User: Which surface does this 65-residue minibinder cover on its target, an ABC transporter permease from the Bacillus cereus group?

Target sequence: MKQSEYKRNHYMTHTPRSHPLEGVSQSAAAIDDAEQVQSHVSFCSIVPVPQGFLYVPAGTRKVAYNLSGLSVVKETCQKTITVDNCGPVDVALNLLKVVGSIPYLVNAQVQGECGEKQGGQTGRDNQIELSHTGHIQVNTVLKFSVATLPEYQIREENISISAFEVTPVQEQGNYFLRFTGTLTFQNIPQ

Starting binder: MFKIERVKINGMNFIKLIVHVEKNGKIVKKIKYYHPEGDNPEELIEEVRFFAELAIKGELDEIDI

Here is the predicted structure of the unmutated complex.
Amino acid sequence: MKQSEYKRNHYMTHTPRSHPLEGVSQSAAAIDDAEQVQSHVSFCSIVPVPQGFLYVPAGTRKVAYNLSGLSVVKETCQKTITVDNCGPVDVALNLLKVVGSIPYLVNAQVQGECGEKQGGQTGRDNQIELSHTGHIQVNTVLKFSVATLPEYQIREENISISAFEVTPVQEQGNYFLRFTGTLTFQNIPQ
Amino acid sequence: MFKIERVKINGMNFIKLIVHVEKNGKIVKKIKYYHPEGDNPEELIEEVRFFAELAIKGELDEIDI
């Protein structure tokens, strides 16, 4: 409960009986005051390009990541909702979350103009691979349920990368590559 | 096996990684250049080492886009 957690998760209410009130369990408005379900996280890396080198759009562009730092966590939170004819009612919600850190690595090719060279691995003396490592901090809710939460496993087939782009950017006479992309948790049961 | 060196390219500091990895039964040499944030390269070197070790173990799949 710190100022850095500006999310709407400050409900400190008593748990009512978890009686299935179909209207209550289907009330999406009751969830608006809590952490929202979000199945994707984004990353952005910026890498300076050495002077005299230019981005090679036709070159390979790669991303890699490691999932071993992620955990699936089940939590319970309490929410107070107003029910017509009953006033405020506390509801216990079960949260399926993923927490941890994803180290990632991004790569792109740049090529020296007129004679600039640094040990190119591709057989071209003036082409090099620029790389960047980063971390995606993950603290996201995949699912809310008043019922028992399903099992979910962090596996390669449950993860996808989309919208991976490498964009050359010039600013104040400096040349950078910007790597952007989105990682999505897939196959969330139910 | 991998090797990490500090190099300069046209006045800019880089960490150069040289790593040999097995791909489809063949040993492939990869060379990558990482720019350290500011003048403090030690944290970057540890990150580079982490990924190099994964690559050597065959536990790092780089996705081509």
């Amino acid at each position: 409960m710190k100022q850095s957690e500006y999310k709407r998760n400050h409900y400190m209410t008593h748990t009512p009986r978890s009686h299935p009130l179909e209207g209550v369990s289907q009330s999406a408005a009751a969830i608006d005051d809590a952490e929202q379900v979000q199945s994707h996280v984004s990353f952005c890396s910026i890498v300076p390009v050495p002077q005299g080198f230019l981005y090679v759009p036709a070159g390979t562009r790669k991303v890699a990541y490691n999932l071993s730092g992620l955990s699936v966590v089940k939590e319970t939170c309490q929410k107070t909702i107003t029910v017509d004819n009953c006033g405020p009612v506390d509801v216990a919600l079960n949260l399926l979350k993923v927490v941890g850190s994803i180290p990632y690595l991004v790569n792109a090719q740049v090529q020296g103009e007129c004679g600039e060279k640094q040990g190119g691995q591709t057989g071209r003396d003036n082409q090099i691979e620029l790389s960047h490592t980063g971390h995606i901090q993950v603290n996201t809710v995949l699912k809310f349920s008043v019922a028992t939460l399903p099992e979910y496993q962090i596996r390669e087939e449950n993860i996808s990368i989309s919208a991976f782009e490498v964009t050359p950017v010039q600013e104040q006479g400096n040349y950078f590559l910007r790597f952007t992309g989105t990682l999505t948790f897939q196959n969330i049961p139910q | 096996m991998f090797k990490i060196e500090r190099v300069k390219i046209n006045g800019m500091n880089f960490i150069k990684l040289i790593v040999h990895v097995e791909k489809n039964g063949k040993i492939v040499k990869k060379i990558k250049y990482y720019h350290p944030e500011g003048d403090n390269p030690e944290e970057l070197i540890e990150e580079v080492r982490f990924f190099a070790e994964l690559a050597i173990k065959g536990e790092l799949d780089e996705i081509d886009i």

Advisor: It covers a surface made mostly of strands, plus the loop around target P50. The binder's third strand pairs with the backbone of target E129 and S131, its helix lies over target P103 to L105, and its tail follows target R61 to Y65. All structures and outcomes here are computed, so each verdict describes a predicted interface that no experiment has checked.

User: What does F14->A do to the starting baseline?

Advisor: This mutant is expected to be a much weaker binder. Binder F14, on the second strand, rests against target P50 and L130, whereas the alanine version cannot be placed reliably. A methyl group is probably too small to bridge those nonpolar residues.

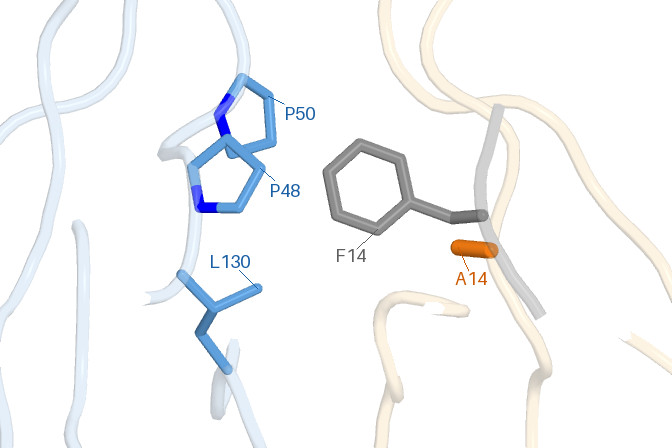
F14->A near target P48, P50 and L130, with the old side chain gray, the new one orange and target residues blue. Here and below, any dashes link polar atoms that lie close in one sampled model; a bond that most other predictions lack is treated as absent in the text.

User: What about I65->Y?

Advisor: It ranks far better and becomes the baseline. The binder's terminal residue keeps its backbone pairing with target R61 and its contact with F164. Tyrosine also reaches target V63 and I161 and hydrogen bonds to the I161 backbone, suggesting that a large ring with a polar tip anchors the tail more fully.

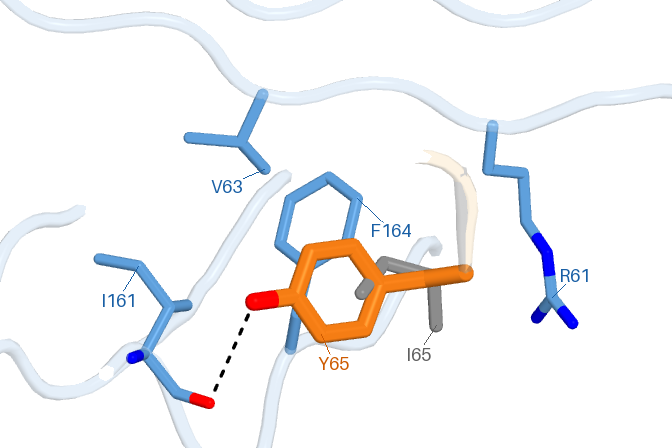
I65->Y beside target R61, V63, I161 and F164.

User: And F14->Y?

Advisor: The substitution is expected to help, and joins I65->Y in the baseline. The ring still meets target P50 and L130, while the hydroxyl bonds to the backbone of target P48. Tyrosine apparently supplies the bulk that alanine lacks, with a polar attachment added.

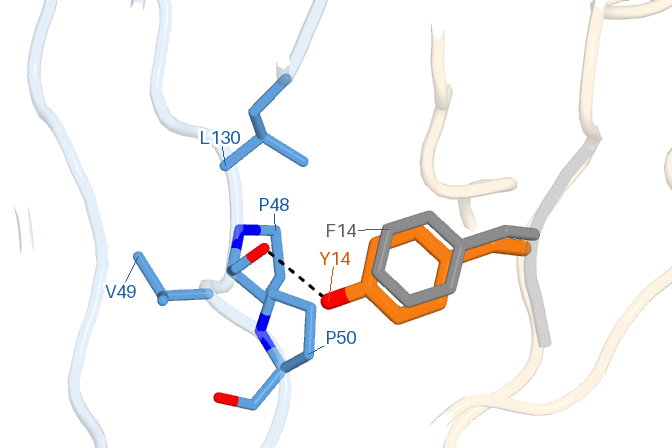
F14->Y among target P48, V49, P50 and L130.

User: How does N10->D fare?

Advisor: It ranks far worse. Either residue in this binder loop touches target Q51 and bonds to its backbone, but nearby binder M12 now loses target V49, P50 and Q51. The new charge may shift the loop at its neighbor's expense.

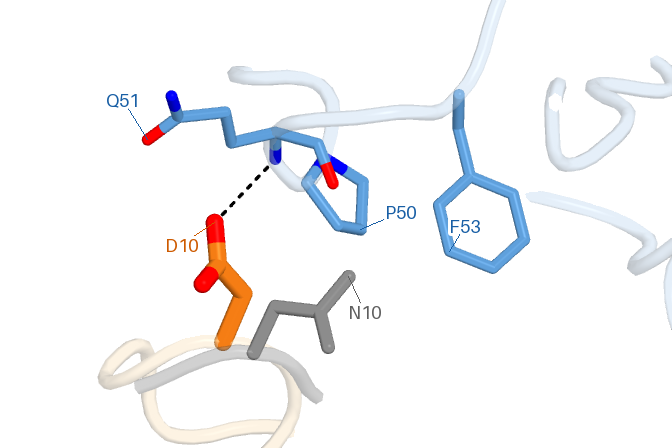
N10->D with target P50, Q51 and F53.

User: What happens with N10->K?

Advisor: It is predicted to be harmful. Lysine touches target P50 and Q51 and forms a salt bridge with E116, but gives up the hydrogen bond to the Q51 backbone. Binder M12 gains target P48 while again losing V49 and Q51, so neutral asparagine may seat this loop better than either charged residue.

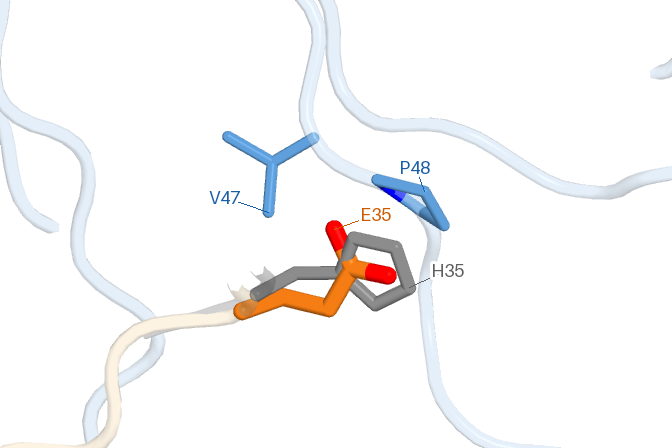
N10->K with target P50, Q51, F53 and E116.

User: And H35->E?

Advisor: This is expected to hurt considerably. The binder loop residue still touches target P48, but binder N10 and M12 lose contact with target Q51, and M12 with V49 too. A carboxylate may be poorly suited to lying against a nonpolar proline.

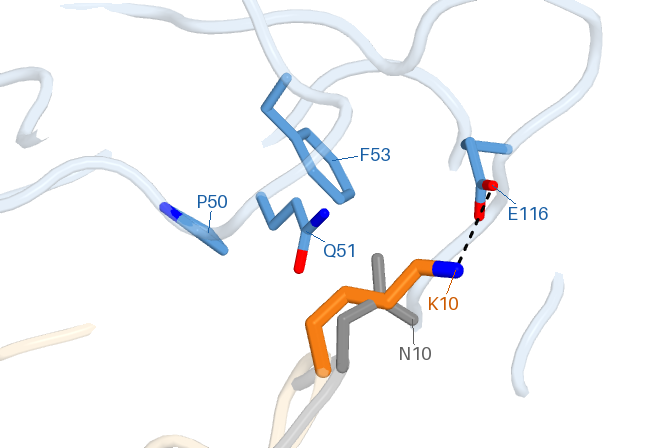
H35->E next to target V47 and P48.

User: What does Y33->I do?

Advisor: The mutant ranks far worse. The binder's third strand stays paired with target E129 and S131, and isoleucine touches target P50 and L130 as well as the original I128. However, binder M12 loses target V49 through Q51, so the branched side chain may disturb the neighboring fit.

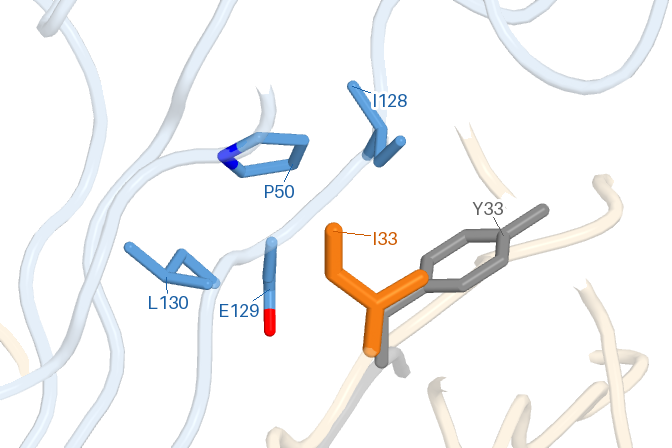
Y33->I amid target P50, I128, E129 and L130.

User: How about F50->N in the helix?

Advisor: A much weaker binder is expected. Phenylalanine lies against target N66 and P103, while asparagine finds no lasting partner. It is probably too short and polar to cover this patch.

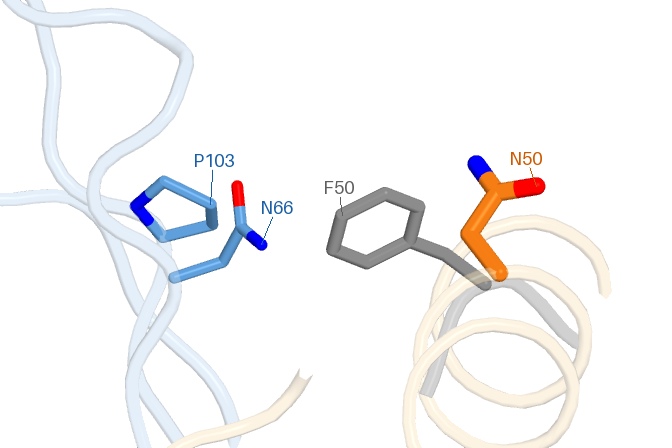
F50->N facing target N66 and P103.

User: And its neighbor, F51->M?

Advisor: It is predicted to be helpful and is carried into the baseline. Methionine retains target P103, Y104 and L105 but lets go of T133. Elsewhere, hydrogen bonds appear from binder E47 to target H135 and from the binder E59 backbone to target N66. A flexible nonpolar chain may let the helix and tail settle more comfortably.

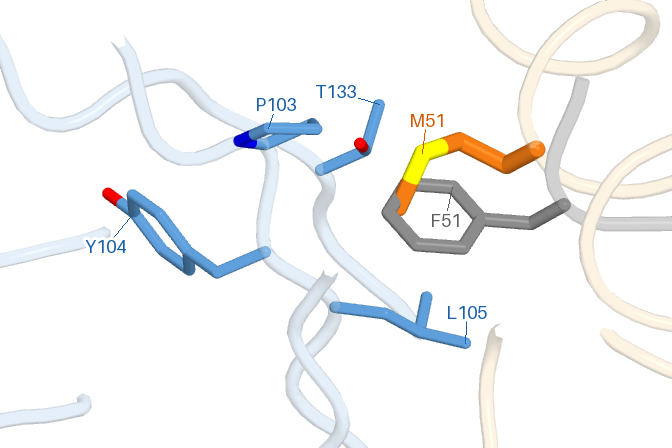
F51->M with target P103, Y104, L105 and T133.

User: What comes of Y33->F?

Advisor: It ranks far worse. Phenylalanine preserves both the contact with target I128 and the backbone pairing with E129 and S131. The contacts do not explain why removing the hydroxyl costs so much.

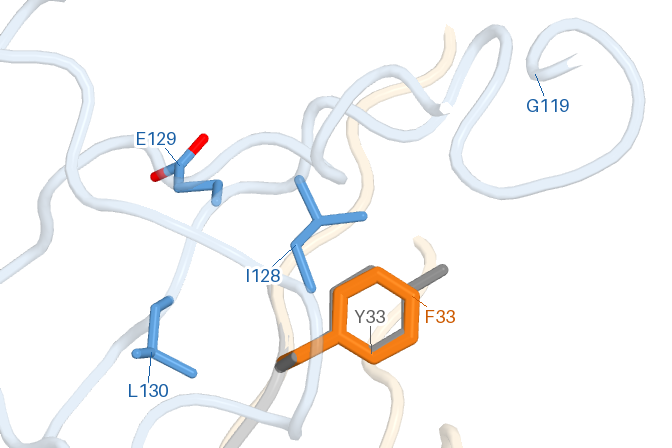
Y33->F near target G119, I128, E129 and L130.

User: What about E62->K in the binder's tail?

Advisor: It is expected to hurt badly. Binder E62 lies against target A64, forms a salt bridge with target K62 and hydrogen bonds to target N107. Lysine only grazes target V63 and A64, and binder K32 also loses its bonds to target N107 and E129. Reversing the charge seems to undo a shared polar network.

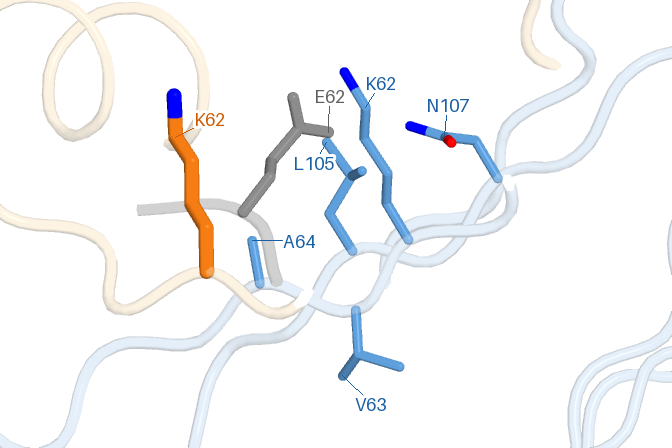
Binder E62->K with target K62, V63, A64, L105 and N107.

User: And E62->R?

Advisor: This mutant also ranks far worse. Arginine merely brushes target V63 and A64, and the same salt bridges and hydrogen bonds disappear. Both results suggest that target K62 favors an acidic partner here, even with the negative target E129 nearby.

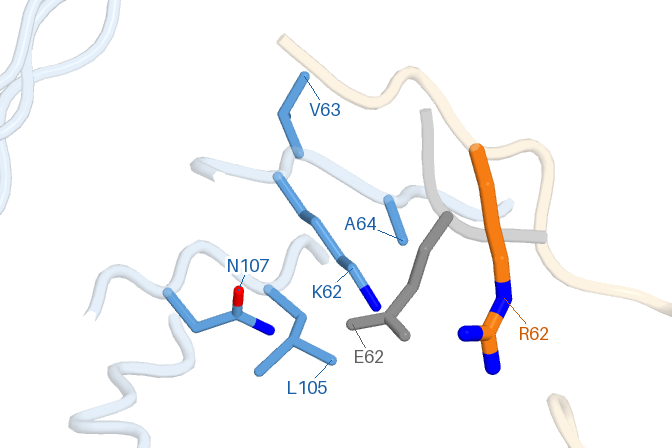
Binder E62->R with target K62, V63, A64, L105 and N107.

User: How does E59->D compare?

Advisor: It is predicted to be very harmful. This binder loop position keeps its charge and its backbone hydrogen bond to target N66, so the local contacts offer no explanation. Farther away, binder K32 loses target N107 and S131 while binder D61 pairs with target Y65, hinting at a wider rearrangement.

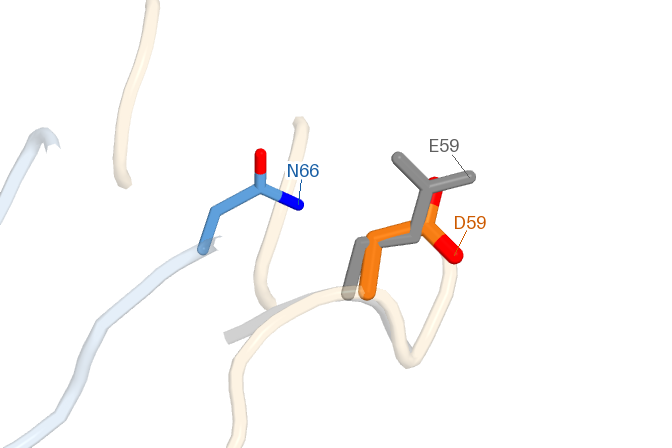
E59->D beside target N66.

User: What does L60->I do?

Advisor: The mutant is expected to be a far weaker binder. Leucine in the binder's tail nestles against target A64 and Y65, but with isoleucine no dependable bound arrangement emerges. Since the two are the same size, branching closer to the backbone may be the difficulty.

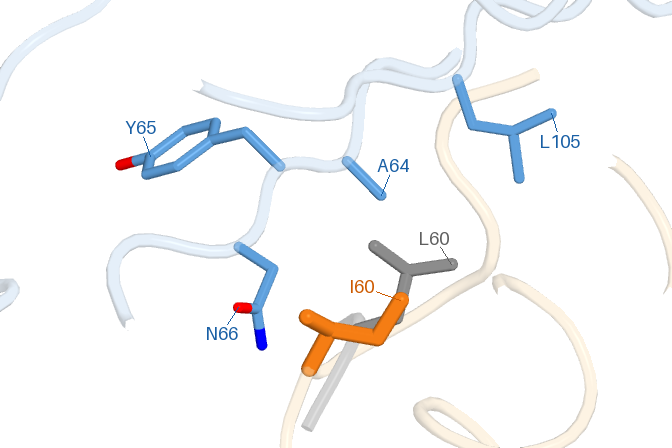
L60->I, laid onto the baseline's pose, with target A64, Y65, N66 and L105.

User: And K32->Y on the third strand?

Advisor: It ranks far worse. Lysine forms a salt bridge with target E129, hydrogen bonds to N107 and touches S131. Tyrosine simply leans on target N107 and E129, and binder E62 loses its own bond to N107. Those polar links probably matter more than relieving the repulsion between binder K32 and target K62.

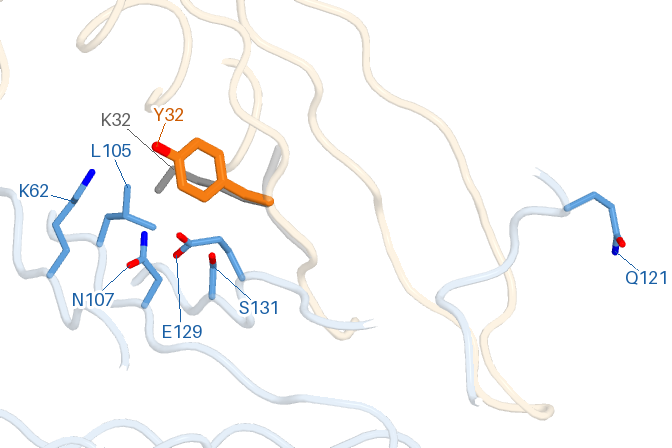
K32->Y among target K62, L105, N107, Q121, E129 and S131.

User: What about D64->Q?

Advisor: This substitution is expected to hurt a great deal. Aspartate in the binder's tail sits against target K62, whereas glutamine meets target T60 instead, and binder K32 loses target N107 and S131. Removing a negative charge near the target lysine may unsettle this region.

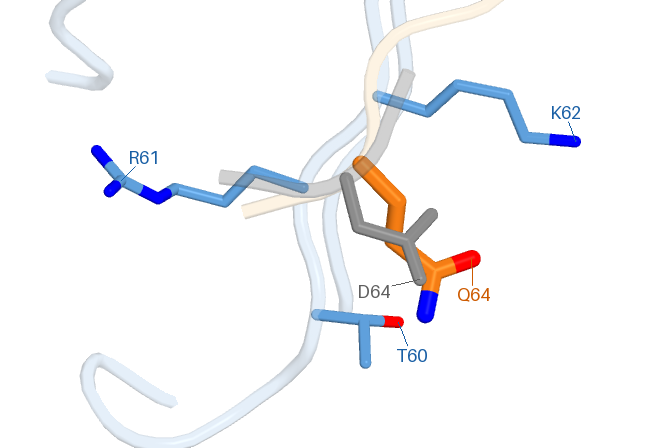
D64->Q alongside target T60, R61 and K62.

User: Which design ranks best overall?

Advisor: The mutant carrying F14->Y/F51->M/I65->Y does. It ranks far better than the start, and its interface is predicted with confidence.

Its sequence: MFKIERVKINGMNYIKLIVHVEKNGKIVKKIKYYHPEGDNPEELIEEVRFMAELAIKGELDEIDY

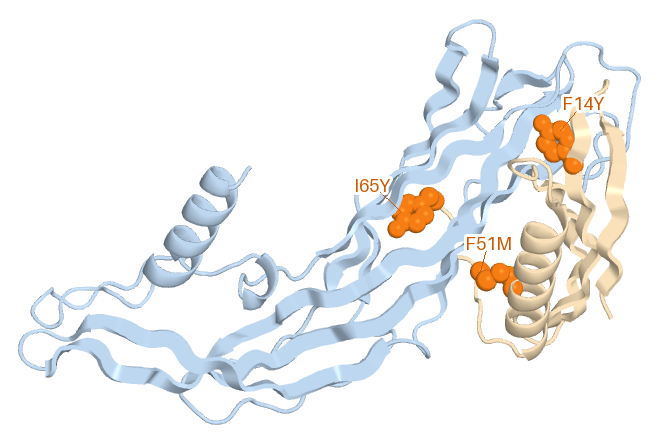
The whole complex, with the target pale blue, the binder pale orange and the side chains of F14->Y/F51->M/I65->Y as orange spheres.

User: So what does this target want from a binder?

Advisor: The predictions favor tyrosines at binder positions 14 and 65, where a ring covers nonpolar target residues and a hydroxyl can reach the target backbone. They also favor tyrosine at binder 33, on the pairing strand, although the reason is unclear. In the binder's helix and tail they prefer nonpolar side chains of particular shapes: phenylalanine at 50, methionine at 51 and leucine at 60.

Around target K62, N107 and E129, the preferred arrangement is binder K32 and E62, with D64 close by. The substitutions to avoid, by these predictions, are those that shrink binder 14 or 50, put a positive charge at 62, add a charge at 10, make 35 acidic, or remove the charge at 32 or 64. Even conservative swaps at binder 33, 59 and 60 rank far worse, so similar chemistry alone is a poor guide at those positions.